Mutational analysis of a minibinder against a GatB/YqeY domain-containing protein

The site on this GatB/YqeY domain-containing protein from Campylobacterales poses a mixed chemical problem. Its helices present an isoleucine and a methionine among many arginines and lysines, with a few aspartates and serines nearby. A binder has to cover a small nonpolar surface while accommodating the flexible, charged side chains around it.

Target sequence: MELLRDQIRSDIKDAMKQKEVFRRDTLRLLSSAMKQIEVDERKELSNEDVIKIIQKQIKQREESAKQYSEAGREDLAEKENGEADIFRAYLPKQLSDSELEEKIREIANRIGAKSMADMGKMMGTATKELAGVADGKRINIAVKTVLS

Starting design, a 94-residue minibinder: SPRRFEEARDAADDVVALLLDAGVDISDEEAVTAVDVENPEELERAVRTLARVMRRKEPVPNEREIKRAVEEALEKLRGVVPEEAIEELREALR

Computed backbone of the complex, before any changes:
Amino acid sequence: MELLRDQIRSDIKDAMKQKEVFRRDTLRLLSSAMKQIEVDERKELSNEDVIKIIQKQIKQREESAKQYSEAGREDLAEKENGEADIFRAYLPKQLSDSELEEKIREIANRIGAKSMADMGKMMGTATKELAGVADGKRINIAVKTVLS
Amino acid sequence: SPRRFEEARDAADDVVALLLDAGVDISDEEAVTAVDVENPEELERAVRTLARVMRRKEPVPNEREIKRAVEEALEKLRGVVPEEAIEELREALR
Repeated sequence: MELLRDQIRSDIKDAMKQKEVFRRDTLRLLSSAMKQIEVDERKELSNEDVIKIIQKQIKQREESAKQYSEAGREDLAEKENGEADIFRAYLPKQLSDSELEEKIREIANRIGAKSMADMGKMMGTATKELAGVADGKRINIAVKTVLS
Repeated sequence: SPRRFEEARDAADDVVALLLDAGVDISDEEAVTAVDVENPEELERAVRTLARVMRRKEPVPNEREIKRAVEEALEKLRGVVPEEAIEELREALR
């Protein structure tokens, strides 16, 4: 409830009590990733840090699922997608494509960005302001759309 | 070995699940220690925590089931966590 890290760890307990083995094991993978970053960077994770970790874990699963599907291993692709679905539940609500474009246009107007020459300025501001509600690839595409 | 660790953790998980289902008094910190286990050192801490919880708990209707789960965990923990931690859990069965 207060810290996302603590909510995730508490949800391992809940999954264990409810005998939800797949959810328990999946959340342990997420907790392991968080612990690794805490050790490597010697810091206590903020909610922003945890959101970035979750987004990375989702992307890894999506890439693995695609590879398994292309190899004809839909059983393994389904497992990867199931893990990603569990992780997505911890992200804040993601902006729709239209909401993202609207936000990008608002930012462009505010900072006076008018063309692709302003791409760096737009990306820096948009990435900071939209952290956690749209991933960087979506932001990049939307900025290019707005500035072209 | 990774397989032996996972089997030991699964057995400890069964104990934790039974204690939580029975409504045994476990603090949030204790519960997290018992469930958030990724390596043998964390499993050892979980086992010592379970021993403390077992020693202080009040009787519950599923006591026999809990005892059987603990006995299974004691067997699976051999060679995965220090024998001293295993003995603490064994003694908590009283």

Every structure described here, and every gain or loss of affinity, is estimated by computation and has not been measured.

In the starting design, binder helix 1 lays Val16 and Ala17 against target Met16, while its Asp10 and Asp13 form salt bridges with target arginines. Helix 2 and the loop after it meet target Arg9, Ile12, Lys13 and their neighbours. Each candidate is made from the working design, the best sequence so far, and is compared with it.

(1) P2R replaces binder Pro2, which lies at the start of helix 1 and has no lasting contact with the target. Predicted affinity increases, and the mutation enters the working design. The arginine makes no stable contact either, so the interface does not explain the gain. An effect on the end of the helix is possible.

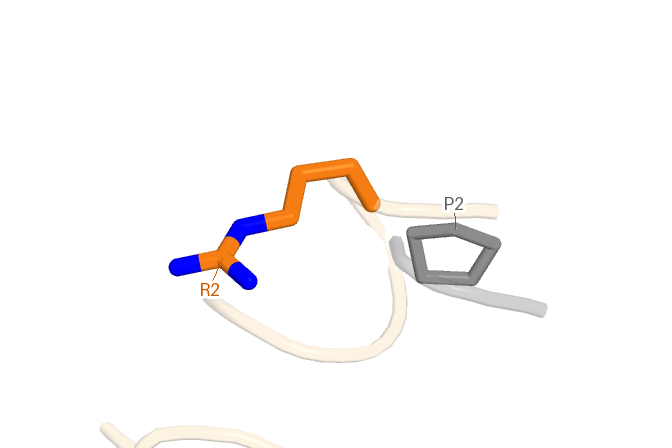
P2R is shown with the old side chain gray and the new one orange; target residues, blue in the close-ups, are too distant to appear here. Only one of the repeated predictions is pictured each time, with dashes for its possible hydrogen bonds; the text goes by what most predictions agree on, which may be fewer bonds.

(2) V32D puts an acid in binder helix 2, where Val32 rests against target Arg9. Predicted binding is reduced, and the valine stays. Asp32 still touches Arg9 but forms its salt bridge with target Lys13, while binder Asp36 loses its contact with target Ile12 and its backbone hydrogen bond to target Lys35. In this sequence, the new charge pair may not repay the disturbance to the loop.

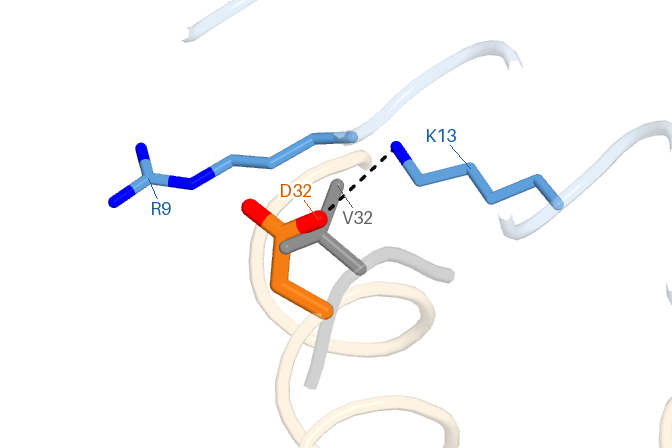
V32D is shown with target Arg9 and Lys13.

(3) V32Q and V35L alter helix 2 together. Binder Val32 contacts target Arg9, while Val35 sits against target Ile12, Lys13 and Met16 and makes a backbone hydrogen bond to target Arg28. The candidate is predicted to bind far more weakly and is dropped. It has no reliable bound arrangement, so new contacts cannot be described, and this result alone does not separate the two mutations.

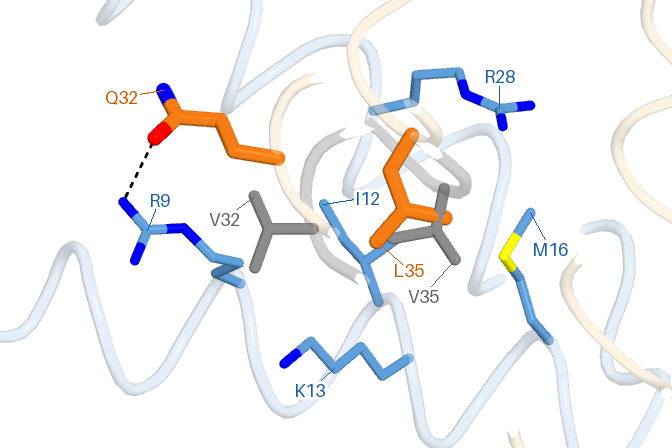
V32Q and V35L are shown with target Arg9, Ile12, Lys13, Met16 and Arg28.

(4) V16L lengthens binder Val16, a helix 1 residue lying against target Met16. The predicted effect is negative, and the working design is unchanged. The leucine keeps that contact and binder Ala17 also meets the methionine, but binder Asp36 loses touch with target Ile12. The extra bulk may shift the binder at some cost to the loop.

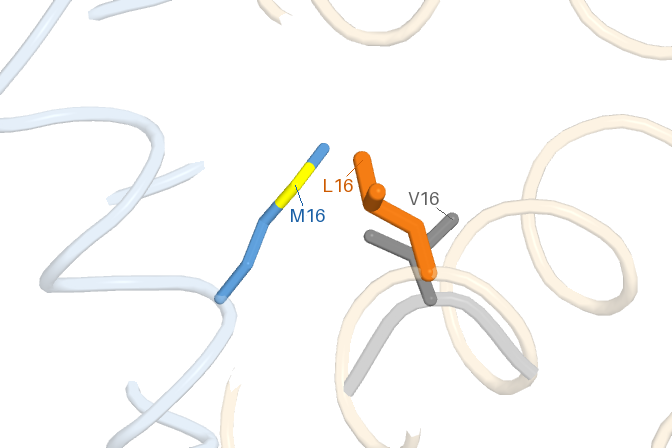
V16L is shown beside target Met16.

(5) V37Q introduces a polar side chain at binder Val37, a loop residue that only grazes target Arg28. Predicted affinity decreases sharply, so the valine is retained. The candidate cannot be placed on the target with confidence. So marginal a contact hardly explains the loss, and the valine may instead help to shape the binder's own loop.

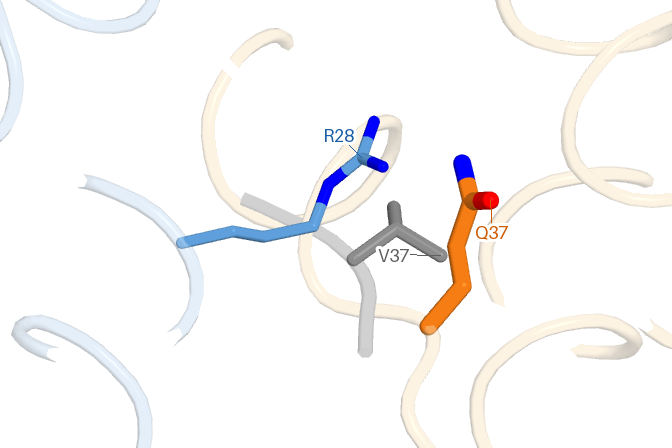
V37Q is shown beside target Arg28.

(6) V35L alone enlarges binder Val35, which touches target Ile12, Lys13 and Met16 and has a backbone hydrogen bond to target Arg28. Predicted binding is greatly reduced, and the mutation is discarded. No dependable complex emerges, and the result shows that V35L could by itself account for candidate 3. Leucine is also hydrophobic, so the likely difficulty is its longer, differently branched shape.

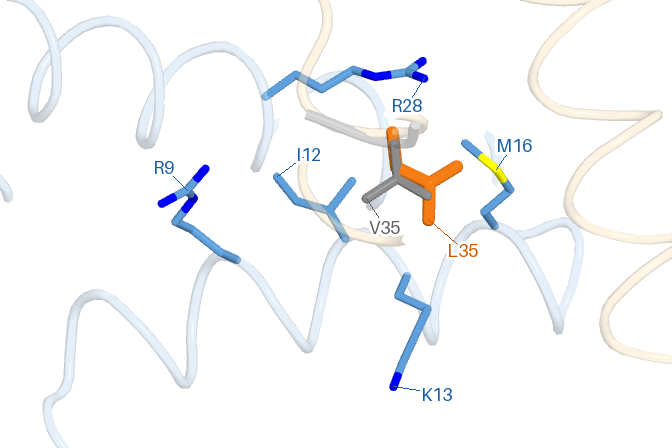
V35L is shown with target Arg9, Ile12, Lys13, Met16 and Arg28.

(7) D21N removes the charge of binder Asp21 in helix 1, which lightly brushes target Lys17. A31F adds an aromatic ring at binder Ala31 in helix 2, which contacts target Lys13. The candidate is predicted to bind more tightly, and both mutations join P2R in the working design. Asn21 lies against Lys17 and hydrogen-bonds to its backbone. Phe31 covers target Ile12, Lys13 and Met16, while binder Val35 gives up the first two of these. Binder Ala17 gains contact with target Met16, and binder Asp36 with target Ser31. Fuller burial of the nonpolar patch and the new hydrogen bond are both plausible causes, and their contributions cannot be separated.

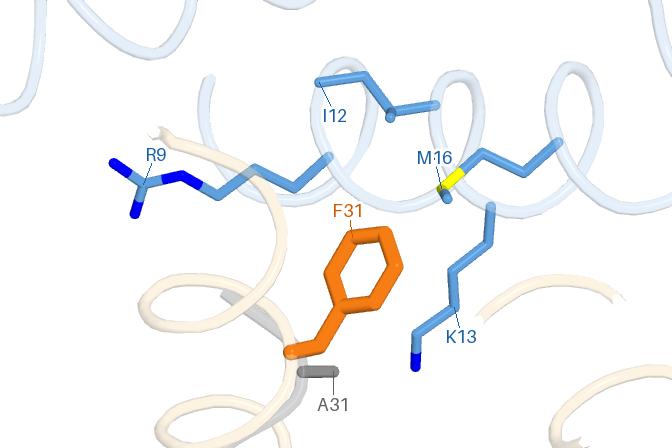
A31F is shown with target Arg9, Ile12, Lys13 and Met16, the old binder being laid onto the new pose.

(8) A17M enlarges binder Ala17, which touches target Met16, and F31A removes the ring that spans target Ile12, Lys13 and Met16. The predicted effect is strongly negative, and neither mutation is kept. The binding geometry becomes uncertain. Losing the ring may uncover the nonpolar patch, and the added methionine may crowd helix 1, but either change could dominate.

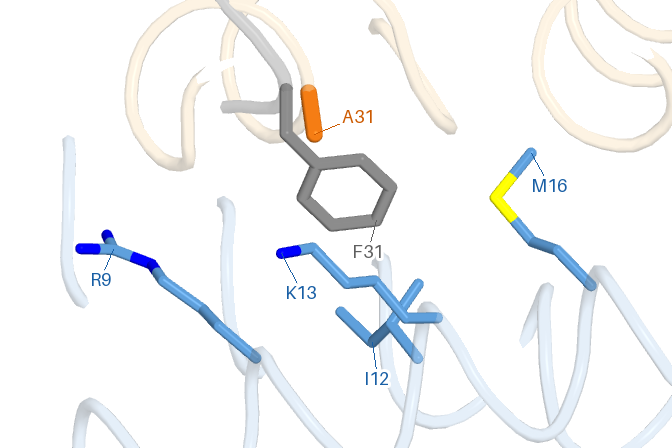
F31A is shown with target Arg9, Ile12, Lys13 and Met16.

(9) V32K and V37Q replace binder Val32, which leans on target Arg9, and Val37, which now skims target Arg28 and Ser32. Predicted affinity decreases greatly, and both valines remain. Lys32 lies against Arg9, bringing two positive charges together, while Gln37 makes only glancing contact with Arg28. Binder Phe31 gains contact with target Arg9, but hydrogen bonds are lost between binder Val35 and target Arg28 and between binder Asp36 and target Ser31. Repulsion may contribute, although V37Q alone carries a large predicted penalty in candidate 5.

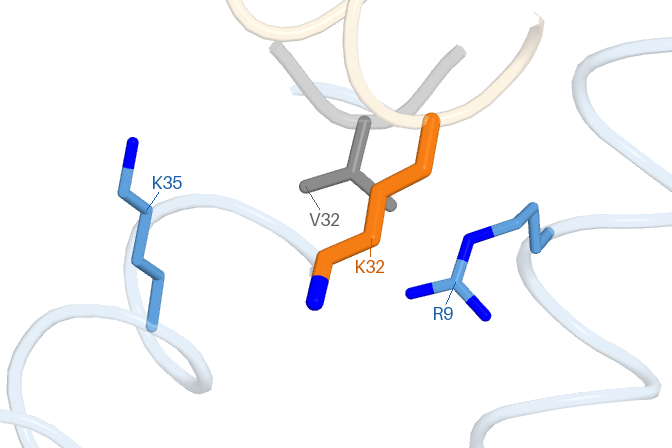
V32K is shown with target Arg9 and Lys35.

(10) N21W and F31W place a tryptophan in each of the first two helices. Binder Asn21 touches target Lys17 and hydrogen-bonds to its backbone, and Phe31 covers target Ile12, Lys13 and Met16. This candidate is predicted to bind much more weakly and is set aside. Its position on the target is unresolved. The larger rings may not fit, or the asparagine's polar contact may be missed.

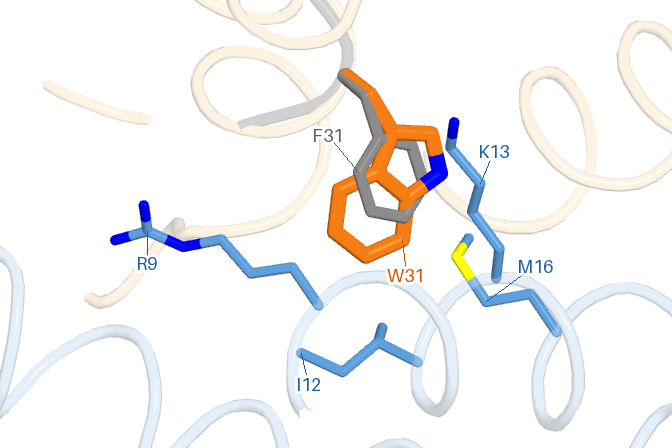
F31W is shown with target Arg9, Ile12, Lys13 and Met16.

(11) F31Y adds a hydroxyl to the binder ring lying over target Ile12, Lys13 and Met16, and V32R replaces the valine beside target Arg9. Predicted binding is severely reduced, leaving the working design as it is. No trustworthy bound structure is obtained. Burying a hydroxyl and bringing two arginines together could each be costly, but neither is tested alone.

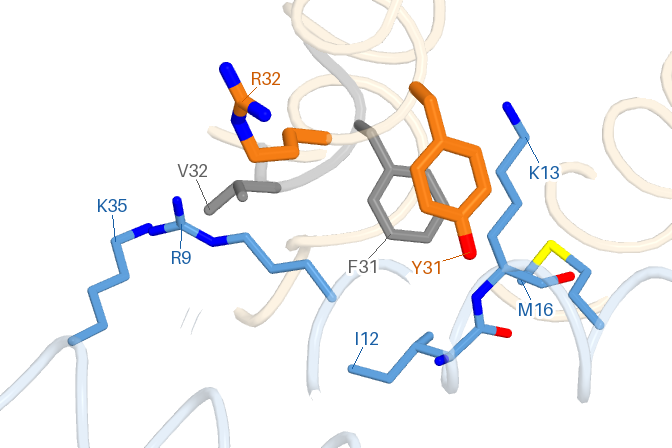
F31Y and V32R are shown with target Arg9, Ile12, Lys13, Met16 and Lys35.

(12) R9V shortens binder Arg9 in helix 1, which lies against the similarly charged target Arg28. A large decrease in predicted affinity follows, and the arginine is kept. Val9 scarcely reaches Arg28, and binder Asp13 loses its close packing with target Arg24. Binder Asp10 and Asp13 also move away from target Asp25, but any relief of repulsion appears insufficient. The arginine may help to seat helix 1, perhaps while offsetting the nearby acids.

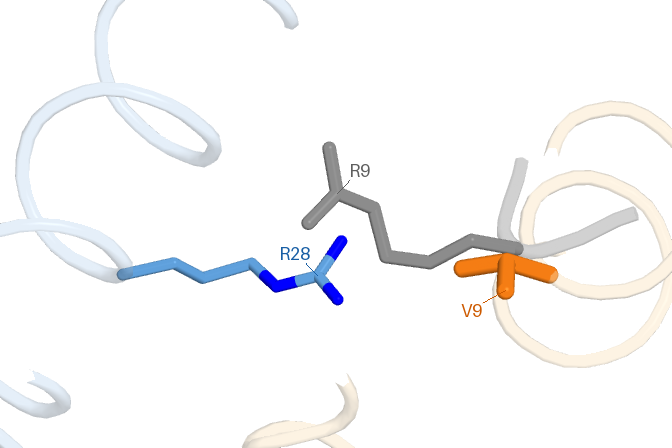
R9V is shown beside target Arg28.

(13) D13N neutralizes binder Asp13 in helix 1. This residue touches target Met16 and Arg24, forms salt bridges with target Arg24 and Arg28, and lies near target Asp25. The predicted effect is negative and large, so the aspartate stays. The candidate has no well-defined binding mode. Because asparagine is nearly the same size, the likely cause is loss of the charge that pairs with both arginines.

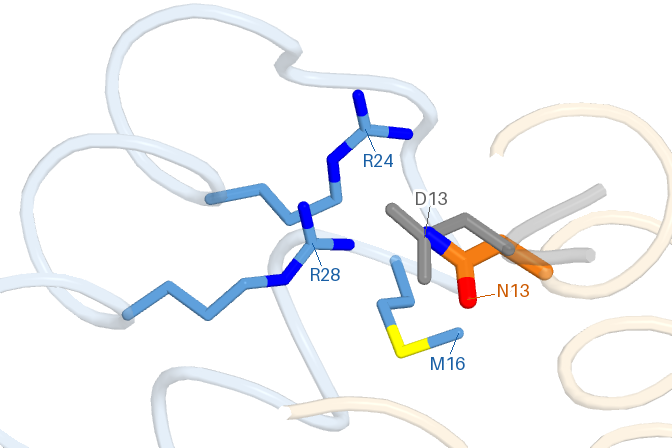
D13N is shown with target Met16, Arg24 and Arg28.

(14) R9W and V32W replace binder Arg9, which contacts target Arg28, and binder Val32, which contacts target Arg9. The candidate is predicted to bind far more weakly and is not carried forward. Trp9 still lies against Arg28, and Trp32 touches both target Arg9 and Ile12, so their own contacts do not explain the loss. As with R9V, binder Asp13 loses its packing with target Arg24. This suggests that bulk cannot substitute for the binder's arginine, although Trp32 may share responsibility.

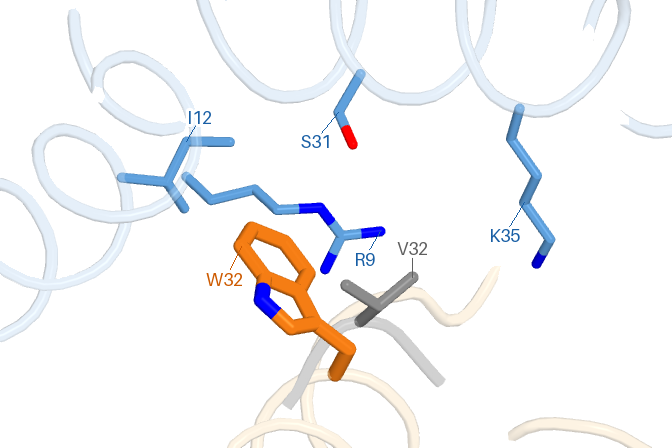
V32W is shown with target Arg9, Ile12, Ser31 and Lys35.

(15) V16W and A17I enlarge binder Val16 and Ala17, neighbours in helix 1 that both rest on target Met16. Predicted affinity decreases steeply, and both mutations are rejected. Trp16 hardly contacts the methionine, whereas Ile17 touches it and target Lys19. Binder Val35 regains target Ile12, but binder Asp13 loses its packing with target Arg24, and binder Asp28 its salt bridge to target Lys13. The combined bulk probably changes how the helices sit.

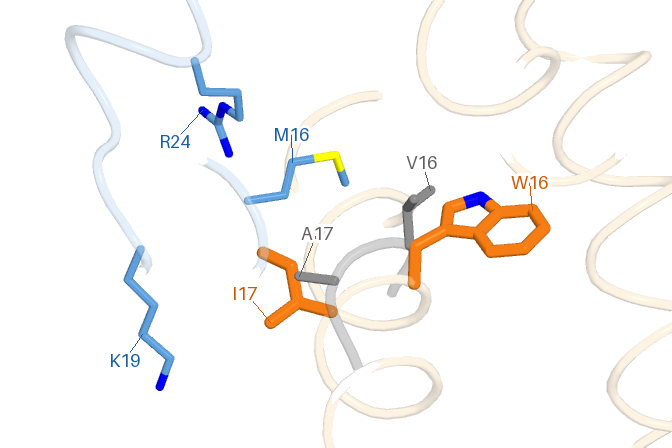
V16W and A17I are shown with target Met16, Lys19 and Arg24.

(16) F31D and V35L change two nonpolar residues in helix 2. Binder Phe31 spans target Ile12, Lys13 and Met16, while Val35 touches Met16 and keeps its backbone hydrogen bond to target Arg28. Predicted binding is much reduced, and the working design stands. No convincing placement is found. A carboxylate is probably a poor cover for the nonpolar patch, but the earlier result for V35L alone prevents assigning the loss to F31D.

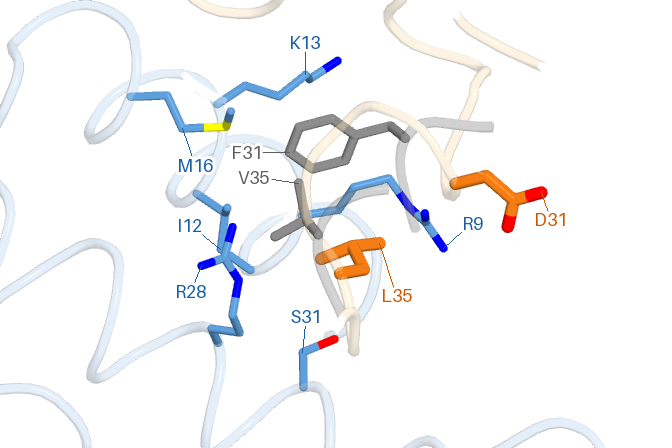
F31D and V35L are shown with target Arg9, Ile12, Lys13, Met16, Arg28 and Ser31.

(17) V32D replaces the binder valine against target Arg9, this time in a sequence containing Asn21 and Phe31. Predicted affinity increases, and the mutation is adopted. Asp32 forms salt bridges with target Arg5 and Arg9. Binder Asp28 switches its salt bridge from target Lys13 to Arg9 and approaches target Asp6, while binder Asn21 loses its hydrogen bond to target Lys17. The contrast with candidate 2 shows a dependence on D21N, A31F or both. Plausibly, with Phe31 lying against Lys13, the acid is better placed to pair with the two arginines.

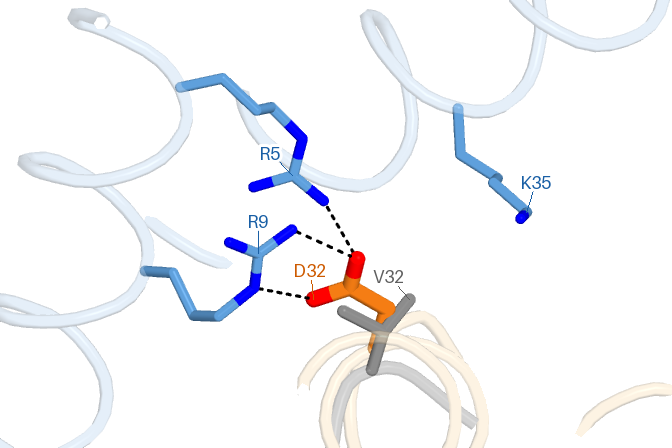
V32D is shown with target Arg5, Arg9 and Lys35.

Candidate 17 is the best design overall. It carries P2R, D21N, A31F and V32D, has a confidently modelled interface, and is predicted to bind far more tightly than the starting design.

Final sequence: SRRRFEEARDAADDVVALLLNAGVDISDEEFDTAVDVENPEELERAVRTLARVMRRKEPVPNEREIKRAVEEALEKLRGVVPEEAIEELREALR

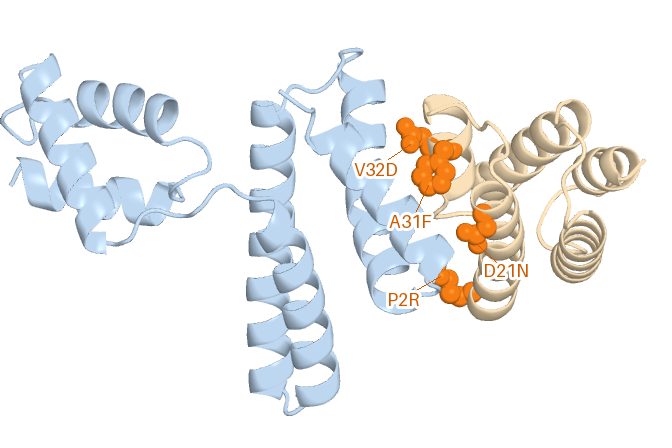
The final complex is shown with the target pale blue, the binder pale orange and the side chains that differ from the start as orange spheres.

The predictions favor a closely fitted nonpolar centre flanked by acids that meet the target's arginines. At the centre, binder Phe31 covers target Arg9, Ile12, Lys13 and Met16, while binder Val16, Ala17 and Val35 surround the methionine. Compact side chains suit these surrounding positions, since even leucine at 16 or 35 lowers predicted affinity. Phenylalanine is the best-supported choice at 31, although every change there comes with a second mutation. At the edge, binder Leu20 and Asn21 lie against target Lys17.

Among the acids, binder Asp13 pairs with target Arg24 and Arg28, supported by binder Asp10 at Arg24. Binder Asp32 pairs with target Arg5 and Arg9, supported by binder Asp28 and Asp36, but is favored only in the sequence containing Asn21 and Phe31. The predictions also favor binder Arg2, Arg9 and Val37, whose value is not obvious from their contacts. They argue against neutralizing binder Asp13, crowding target Met16 and, less certainly, placing a positive charge at binder position 32.